# A nanobody against a DUF3768 domain

An aspartate on one helix of the target, a DUF3768 domain-containing protein from Alphaproteobacteria, places a negative charge one turn away from a phenylalanine ring. This pairing of charged and nonpolar surface marks the site that the nanobody covers.

Target sequence: MDEDSVTKIRQLNDHARCNFADCQIVLTRAVQKLENLDCLFTQIQQFDVFTQANDPYGEHDFGSLRFAGETIFWKIDYYDLDRRNHSPDPSDPNVTARVLTIMLGEEY

Starting nanobody: QVQLQESGGGLVQAGGSLRLSCAASGSISSIYTMGWYRQAPGKQREFVAISISSLTNYAGSVKGRFTISRDNAKNTVYLQMNSLEPEDTAVYYCNVKQLLSDYWGQGTQVTVSA

Here is the predicted structure of the unmutated complex.
Amino acid sequence: MDEDSVTKIRQLNDHARCNFADCQIVLTRAVQKLENLDCLFTQIQQFDVFTQANDPYGEHDFGSLRFAGETIFWKIDYYDLDRRNHSPDPSDPNVTARVLTIMLGEEY
Amino acid sequence: QVQLQESGGGLVQAGGSLRLSCAASGSISSIYTMGWYRQAPGKQREFVAISISSLTNYAGSVKGRFTISRDNAKNTVYLQMNSLEPEDTAVYYCNVKQLLSDYWGQGTQVTVSA
């Protein structure tokens, strides 16, 4: 995957996470039970702690944060439009269905 | 399954206002996004406004001019569009996303004349 494709993927992922737009949002049952979900959503939208250790490919597709005494993971996965397989090209939103999943760290 | 019906589009002069409505019918989960997208002639469909729970987000080009609101009792989302510009001319689509389900309305035309 060339650098232009990685940059495009990162831009699409940041757009999806920061706006909750152009993606499906999935909460696990454990996350749905937490109070103050709007605050959790805001923290995910504002997440900016990407390092070589946690984001080695620069895609901005995963992060971890603390919320309400829990470790929370958020993750973007790339599916084809039928959501049956991996996307044939995650840099092309016309062939990709993005899913942002929010879960407890223990569920990962 | 969910059916979406938009209304409120039309022709308006620049500087004017319109209010779009989208009524959703069918089975809707407690956690879902509702929002508005638009597609101008010759362009790709673009995000306008999203509502999830009480959180709202807007595309930069409409922030401060458009307001999304939601009536959960009626399963209806609204888009108040103020200070309309000719560049806002597009077909506006209502969208509801749940789990892995993605529902779109048929669209309503908004035309802003100079």

Residues are numbered sequentially along each chain, without an antibody numbering scheme. All structures and changes in binding described here are computed, and none has been checked by experiment.

The aspartate is the target's Asp38, and the ring is its Phe41. The binder's CDR2 meets both, while CDR3 lies along the target strand that carries Gln24. In the framework, the binder's Phe47 rests on target His15, Asn19 and Ala21, and its Tyr37 hydrogen-bonds to the backbone of target Asp22. Each round makes replacements in the current lead, the best binder so far, and is judged against it.

## CDR1, CDR2 and the target's helix

Round 1 makes S29F in CDR1, where the serine has no stable contact with the target. The result is a large predicted loss, with no reliable binding pose. No lost contact explains it, though a bulky ring may disturb the loop's shape.

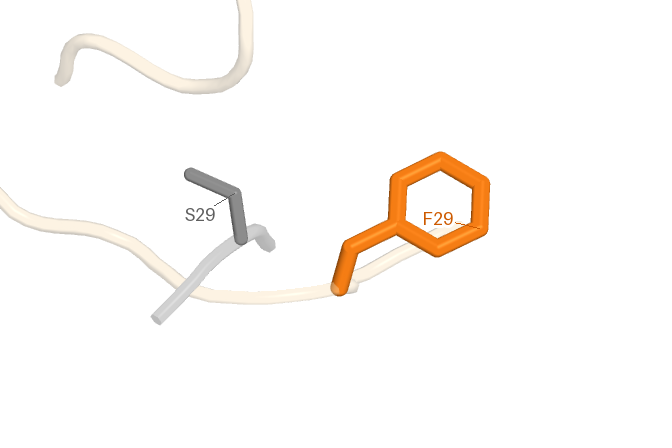
S29F is overlaid on the earlier pose, with the old side chain gray and the new one orange; target residues, blue in these close-ups, are too distant to appear. These views use one predicted model apiece and draw its polar contacts as dashes; the discussion ignores those that don't recur across predictions.

Round 2 makes L55N in CDR2, where the leucine only grazes the target's Asp38, Phe41, Thr42 and Gln45. The replacement is expected to enhance affinity and becomes the current lead. Asn55 packs against Phe41 and hydrogen-bonds to Thr42 and Gln45, while the binder's Asn57 gives up its own bond to Gln45. An amide can both donate and accept hydrogen bonds, which probably suits this polar stretch of helix.

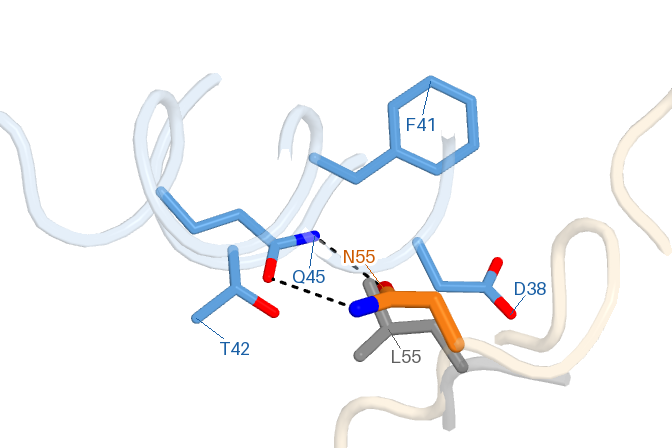
L55N is shown with target Asp38, Phe41, Thr42 and Gln45.

Round 3 combines I52F+N57Y+K97Q. The binder's Ile52 sits against target Phe20, Ile25 and Phe41, its Asn57 against Asn19, and its Lys97 against Cys23 and Gln24. Predicted affinity falls sharply, and no dependable pose emerges. Two new rings could crowd the CDR2 face, but their effect cannot be separated from that of losing the lysine.

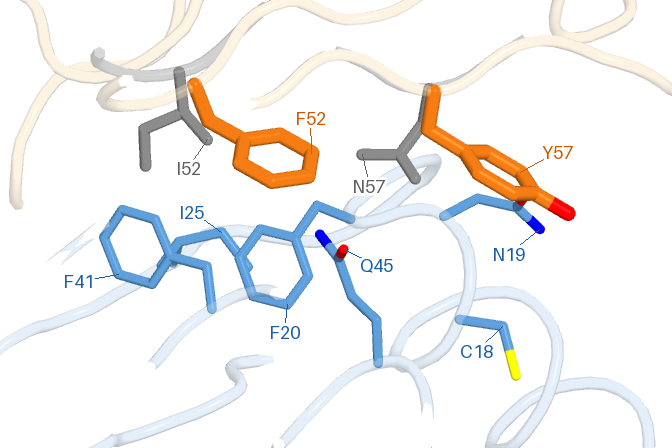
I52F and N57Y are overlaid on the earlier pose, with target Cys18, Asn19, Phe20, Ile25, Phe41 and Gln45.

In round 4, S30V+S53G+L100V replaces a serine that brushes target Gln32, a serine hydrogen-bonded to Asp38, and a leucine in slight contact with Gln24 and Arg83. A large predicted loss follows, and the binder's placement is uncertain. Glycine cannot supply the hydroxyl that meets Asp38, although any of the three replacements could be responsible.

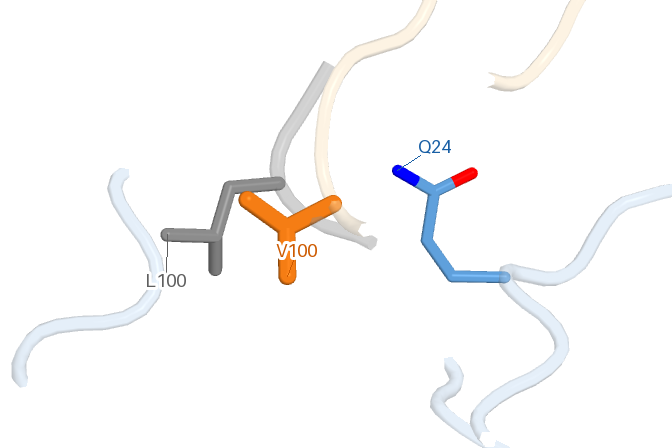
L100V is overlaid on the earlier pose beside target Gln24.

## The strand and its surroundings

Round 5 makes S101D in CDR3, at a serine whose backbone hydrogen-bonds to target Gln24. This brings a predicted gain and is carried forward. Asp101 keeps the backbone bond, and elsewhere the binder's Thr33 comes to rest on target Ile25. The carboxylate has no evident partner, so the benefit may be indirect, perhaps a better seating of the loops on the strand.

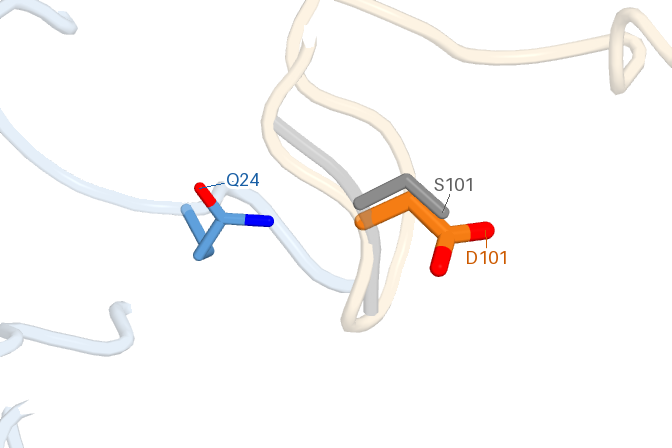
S101D is shown next to target Gln24.

Round 6 makes T33V, replacing the CDR1 threonine that now lies on target Ile25. It is expected to reduce affinity greatly, and the pose becomes unreliable. Valine has nearly the same shape and should suit a nonpolar neighbor, so the contacts leave this result unexplained.

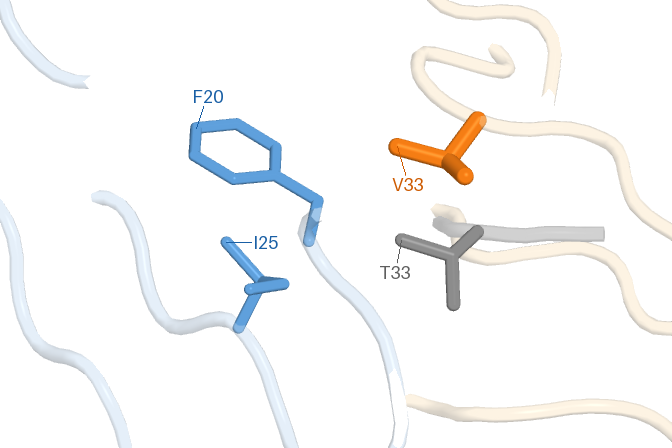
T33V is shown with target Phe20 and Ile25.

Round 7 tries I52Y+N57M+K97R. Before replacement, these binder positions touch the target's Phe20, Ile25 and Phe41, its Asn19, and its Cys23 and Gln24, respectively. The predicted loss is large, with no trustworthy model of the complex. Arginine preserves the charge at 97, so retaining that charge is not enough to rescue this combination. Added bulk at 52 is one possible cause.

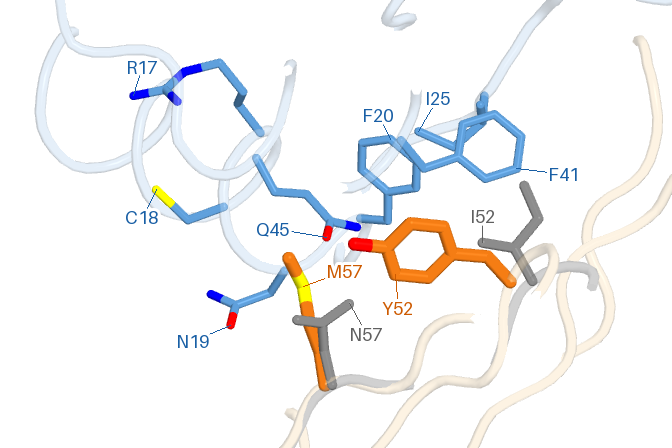
I52Y and N57M are overlaid on the earlier pose, with target Arg17, Cys18, Asn19, Phe20, Ile25, Phe41 and Gln45.

Round 8 introduces three charges through S53E+N57K+L100D. The old serine bonds to target Asp38, the asparagine lies against Asn19, and the leucine rests on Arg83. Affinity is expected to drop steeply, and no pose is well supported. Glutamate might repel Asp38, while aspartate at 100, though opposite in charge to Arg83, removes nonpolar packing. Neither effect is isolated here.

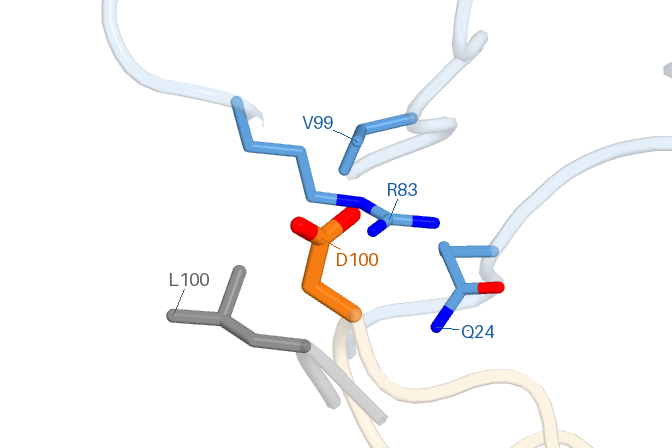
L100D is overlaid on the earlier pose, with target Gln24, Arg83 and Val99.

Round 9 makes T33R, again at the threonine touching target Ile25. The outcome is a large predicted loss without a credible pose. A long, charged side chain probably fits poorly beside the isoleucine, although size and charge cannot account for the earlier result with valine.

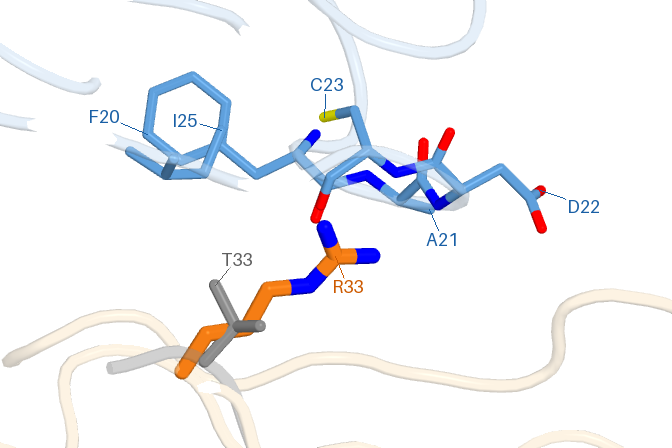
T33R is overlaid on the earlier pose, with target Phe20, Ala21, Asp22, Cys23 and Ile25.

## CDR1 and the neighboring loops

Round 10 combines I31L+I52F+S54G. The binder's Ile31 packs against target Leu27 and Gln32, and its Ile52 against Phe20, Ile25 and Phe41. Its Ser54 hydrogen-bonds to Asp38 through both backbone and side chain. Together the replacements are expected to reduce affinity severely.

Leu31 and Gly54 hold no lasting contacts, and Phe52 keeps the two target rings but loses Ile25. The binder's Thr33 also leaves Ile25, and its Ser53 no longer bonds to Asp38. The loss probably reflects this broad loosening of CDR1 and CDR2, which cannot be traced to one replacement.

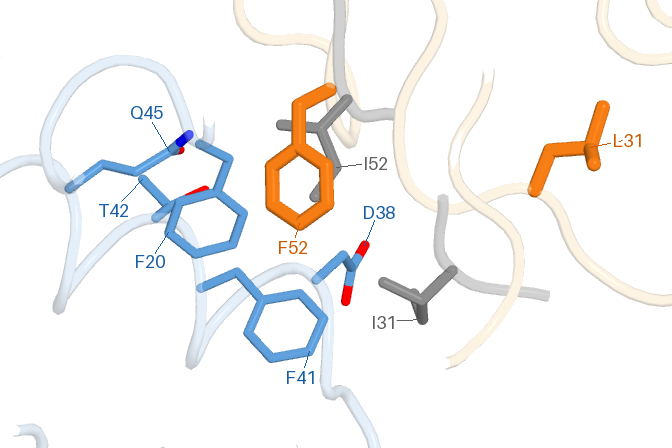
I52F and I31L are shown with the old binder overlaid on the new pose, near target Phe20, Asp38, Phe41, Thr42 and Gln45.

Round 11 makes I31D alone, at the same isoleucine on target Leu27 and Gln32. The predicted loss is large. Asp31 finds no stable partner, and the binder shifts. Its Tyr37 moves from the backbone of target Asp22 to that of Phe20 and touches Ala21, and its Ile50 meets Phe20. Meanwhile its Thr33 leaves Ile25 and its Phe47 leaves His15. Nonpolar packing at 31 seems to help hold the orientation, a job for which a carboxylate is poorly suited.

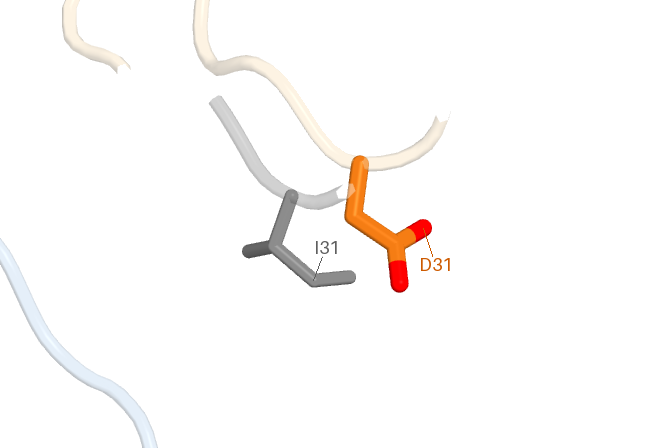
I31D is shown with the old binder overlaid on the new pose and no target residue near enough to draw.

Round 12 makes I28L+N55L+L99G. The binder's Ile28 has no persistent contact, and its Asn55 now touches target Phe41 and bonds to Gln45. Its Leu99 lies on Val26 and makes a backbone hydrogen bond to Gln24. The combination is expected to enhance affinity and becomes the current lead.

Leu28 remains out of contact, Leu55 packs on target Asp38 and Phe41, and Gly99 keeps the backbone bond. The binder's Asn57 regains Gln45 and adds a hydrogen bond to the backbone of target Cys18. These gains may outweigh the packing lost from Ile31 to target Gln32 and from Thr33 and Ile52 to target Ile25. Since asparagine was favored at 55 in round 2, the return to leucine cannot simply be given the credit.

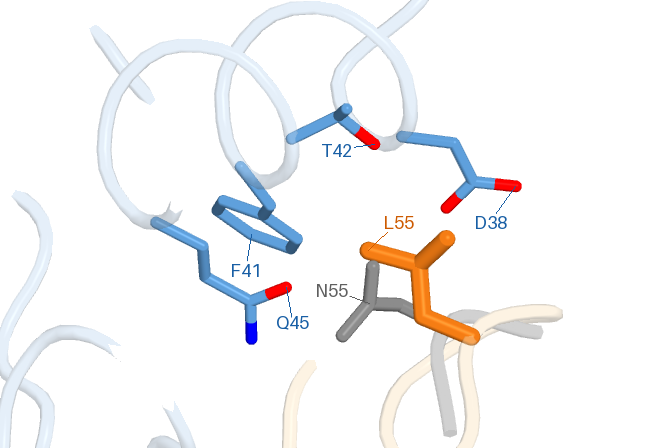
N55L is shown with target Asp38, Phe41, Thr42 and Gln45.

## CDR3 and the contacts around Gln24

Round 13 tries N57Q+D101T+D102N. The binder's Asn57 touches target Asn19 and bonds to Gln45 and the Cys18 backbone. Its Asp101 makes a backbone bond to Gln24, which Asp102 only skims. A large predicted loss results. Gln57 keeps Cys18 and Asn19 but misses Gln45, while the contacts at 101 and 102 are unchanged. The longer amide may be misplaced, or the removal of two negative charges may matter.

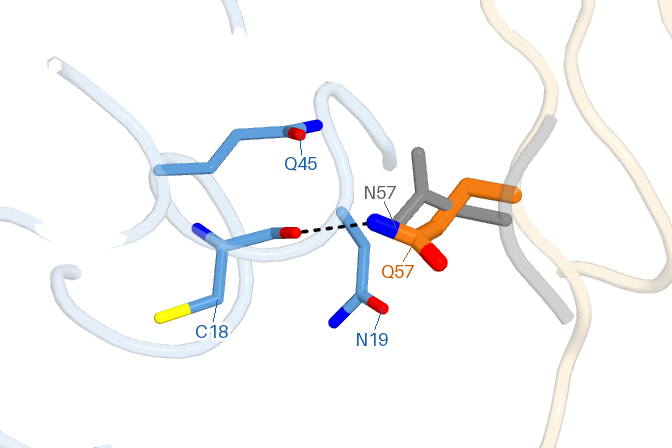
N57Q is shown with target Cys18, Asn19 and Gln45.

Round 14 makes G99E, at the glycine whose backbone bonds to target Gln24. Predicted affinity is essentially unchanged, and the current lead stays. Glu99 makes the same bond, as leucine did, suggesting that this position works mainly through its backbone.

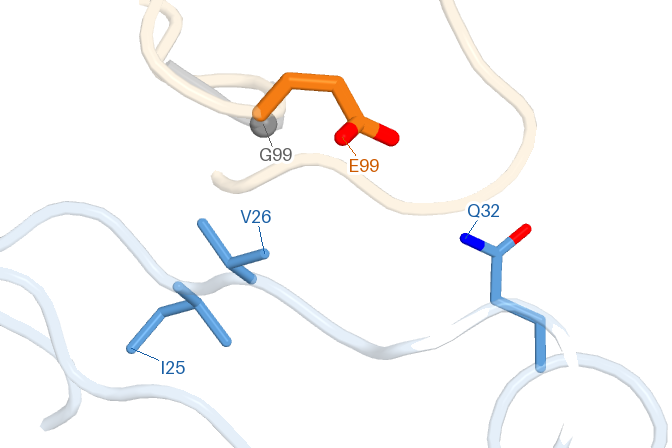
G99E is shown with target Ile25, Val26 and Gln32.

Round 15 combines S53A+G99R+D102I, replacing the serine bonded to target Asp38, the glycine bonded to Gln24, and the aspartate that grazes Gln24. Affinity is expected to fall greatly, with the pose left in doubt. The lost hydroxyl could contribute, as could a more positive CDR3 near the target's Arg83.

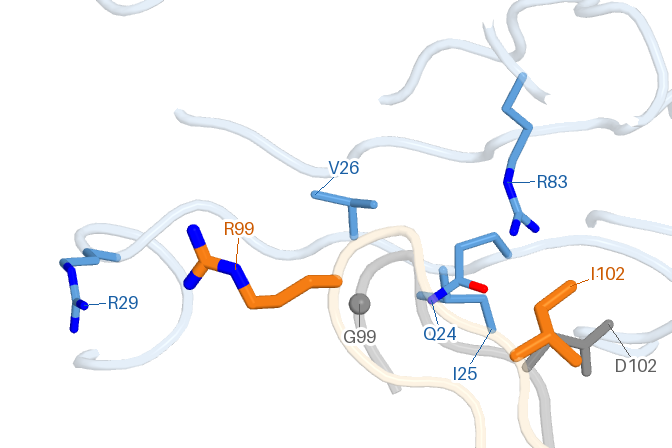
G99R and D102I are shown with target Gln24, Ile25, Val26, Arg29 and Arg83.

Round 16 makes K97F, at the lysine lying against target Cys23 and Gln24. This gives a large predicted loss and no convincing pose. A rigid ring may be unable to follow the lysine's path along the target. Glutamine and arginine here also accompanied losses, but only alongside other replacements.

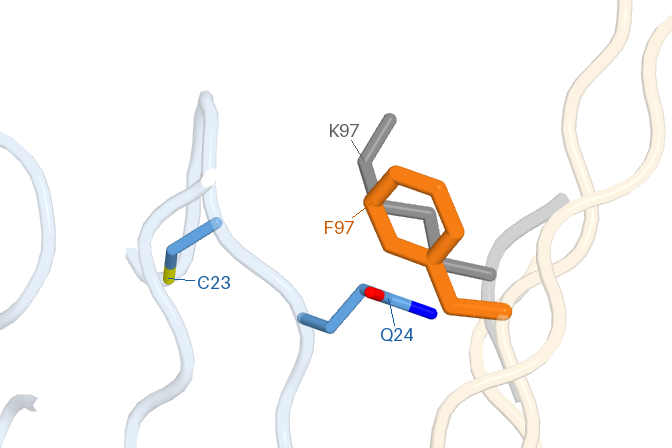
K97F is shown with target Cys23 and Gln24.

## CDR2 around Asp38

Round 17 makes S53K, at a serine hydrogen-bonded to target Asp38. No appreciable change in affinity is predicted, so the serine stays. Lys53 trades the bond for packing on target Leu37, Asp38 and Phe41, and the binder's Ser54 adds a backbone bond to Asp38. These contacts appear to compensate, so a hydroxyl at 53 is not indispensable.

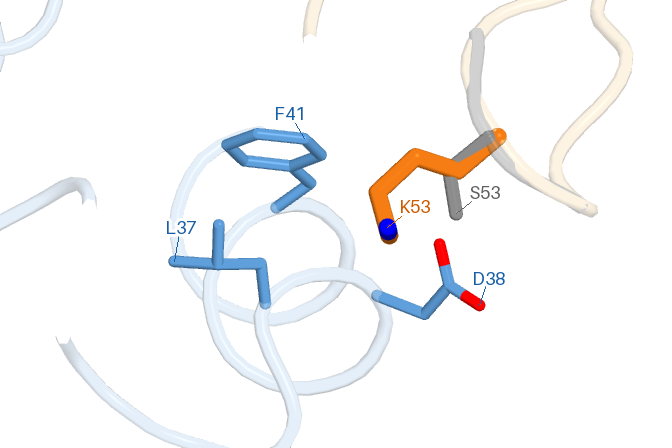
S53K is shown with target Leu37, Asp38 and Phe41.

Round 18 makes T33V+L55F+D102S. In the current lead, Thr33 only brushes target Phe20 and Ile25, Leu55 packs on Asp38 and Phe41, and Asp102 skims Gln24. The combination is expected to reduce affinity.

Val33 now packs on target Ile25, Phe55 adds Phe20 to its contacts, and Ser102 still grazes Gln24. The binder's Ile31 regains target Gln32, but its Ser53 loses the bond to Asp38. Its Asn57 exchanges the Cys18 bond and Asn19 packing for a hydrogen bond to Asn19. The extra nonpolar contact may come at the expense of well-placed polar ones, though no single replacement can be blamed.

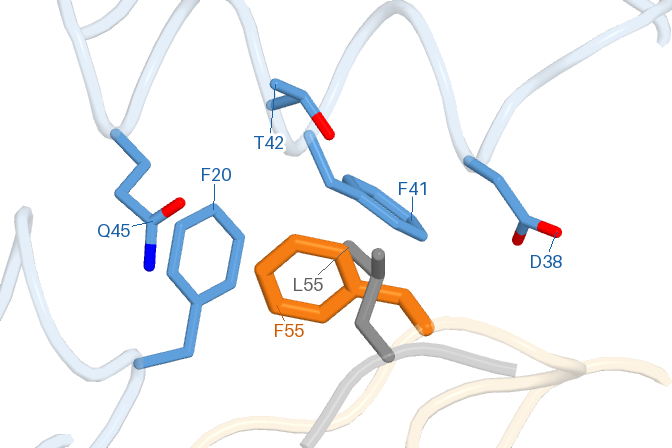
L55F is shown with target Phe20, Asp38, Phe41, Thr42 and Gln45.

Round 19 makes S54T, at the other serine bonded to target Asp38. Predicted affinity stays about level, and the replacement is not kept. Thr54 retains the hydrogen bond and also packs against Asp38, suggesting that the shared hydroxyl matters more than the added methyl.

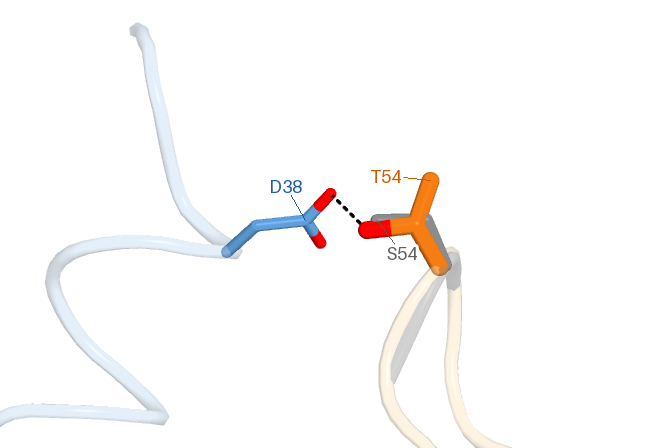
S54T is shown beside target Asp38.

## The interface as a whole

The best design is the lead from round 12. It differs from the start by I28L+L99G+S101D and shows a large predicted gain over it, with a confidently modelled interface.

Final nanobody: QVQLQESGGGLVQAGGSLRLSCAASGSLSSIYTMGWYRQAPGKQREFVAISISSLTNYAGSVKGRFTISRDNAKNTVYLQMNSLEPEDTAVYYCNVKQGLDDYWGQGTQVTVSA

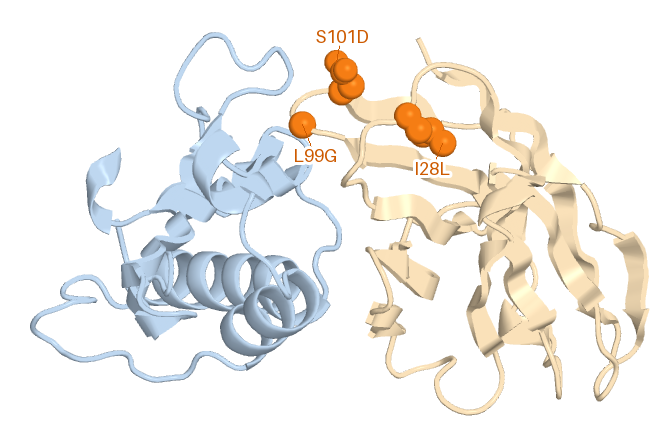
The final complex is shown with the target pale blue, the binder pale orange, and side chains that differ from the start as orange spheres.

Along the target's helix, the predictions favor a small hydroxyl side chain at binder position 54 for Asp38, with serine or lysine at 53. The binder's Ile52 covers target Phe20 and Phe41, and its Asn57 links Cys18, Asn19 and Gln45. Position 55 can offer leucine for packing or asparagine for hydrogen bonds, depending on its surroundings.

Along the strand, they favor backbone bonds from binder positions 99 and 101 to target Gln24, with glycine or glutamate at 99 and aspartate at 101. The binder's Lys97 lies against target Cys23 and Gln24, its Leu100 against Val26, Arg83 and Val99, and its Ile31 against Leu27 and Leu37. The framework contacts of Tyr37 and Phe47 persist but were never varied.

The predictions argue most directly against phenylalanine at binder positions 29 and 97, aspartate at 31, and valine or arginine at 33. Rings at 52 and substitutes for Asn57 are also disfavored, though only on the evidence of combined replacements.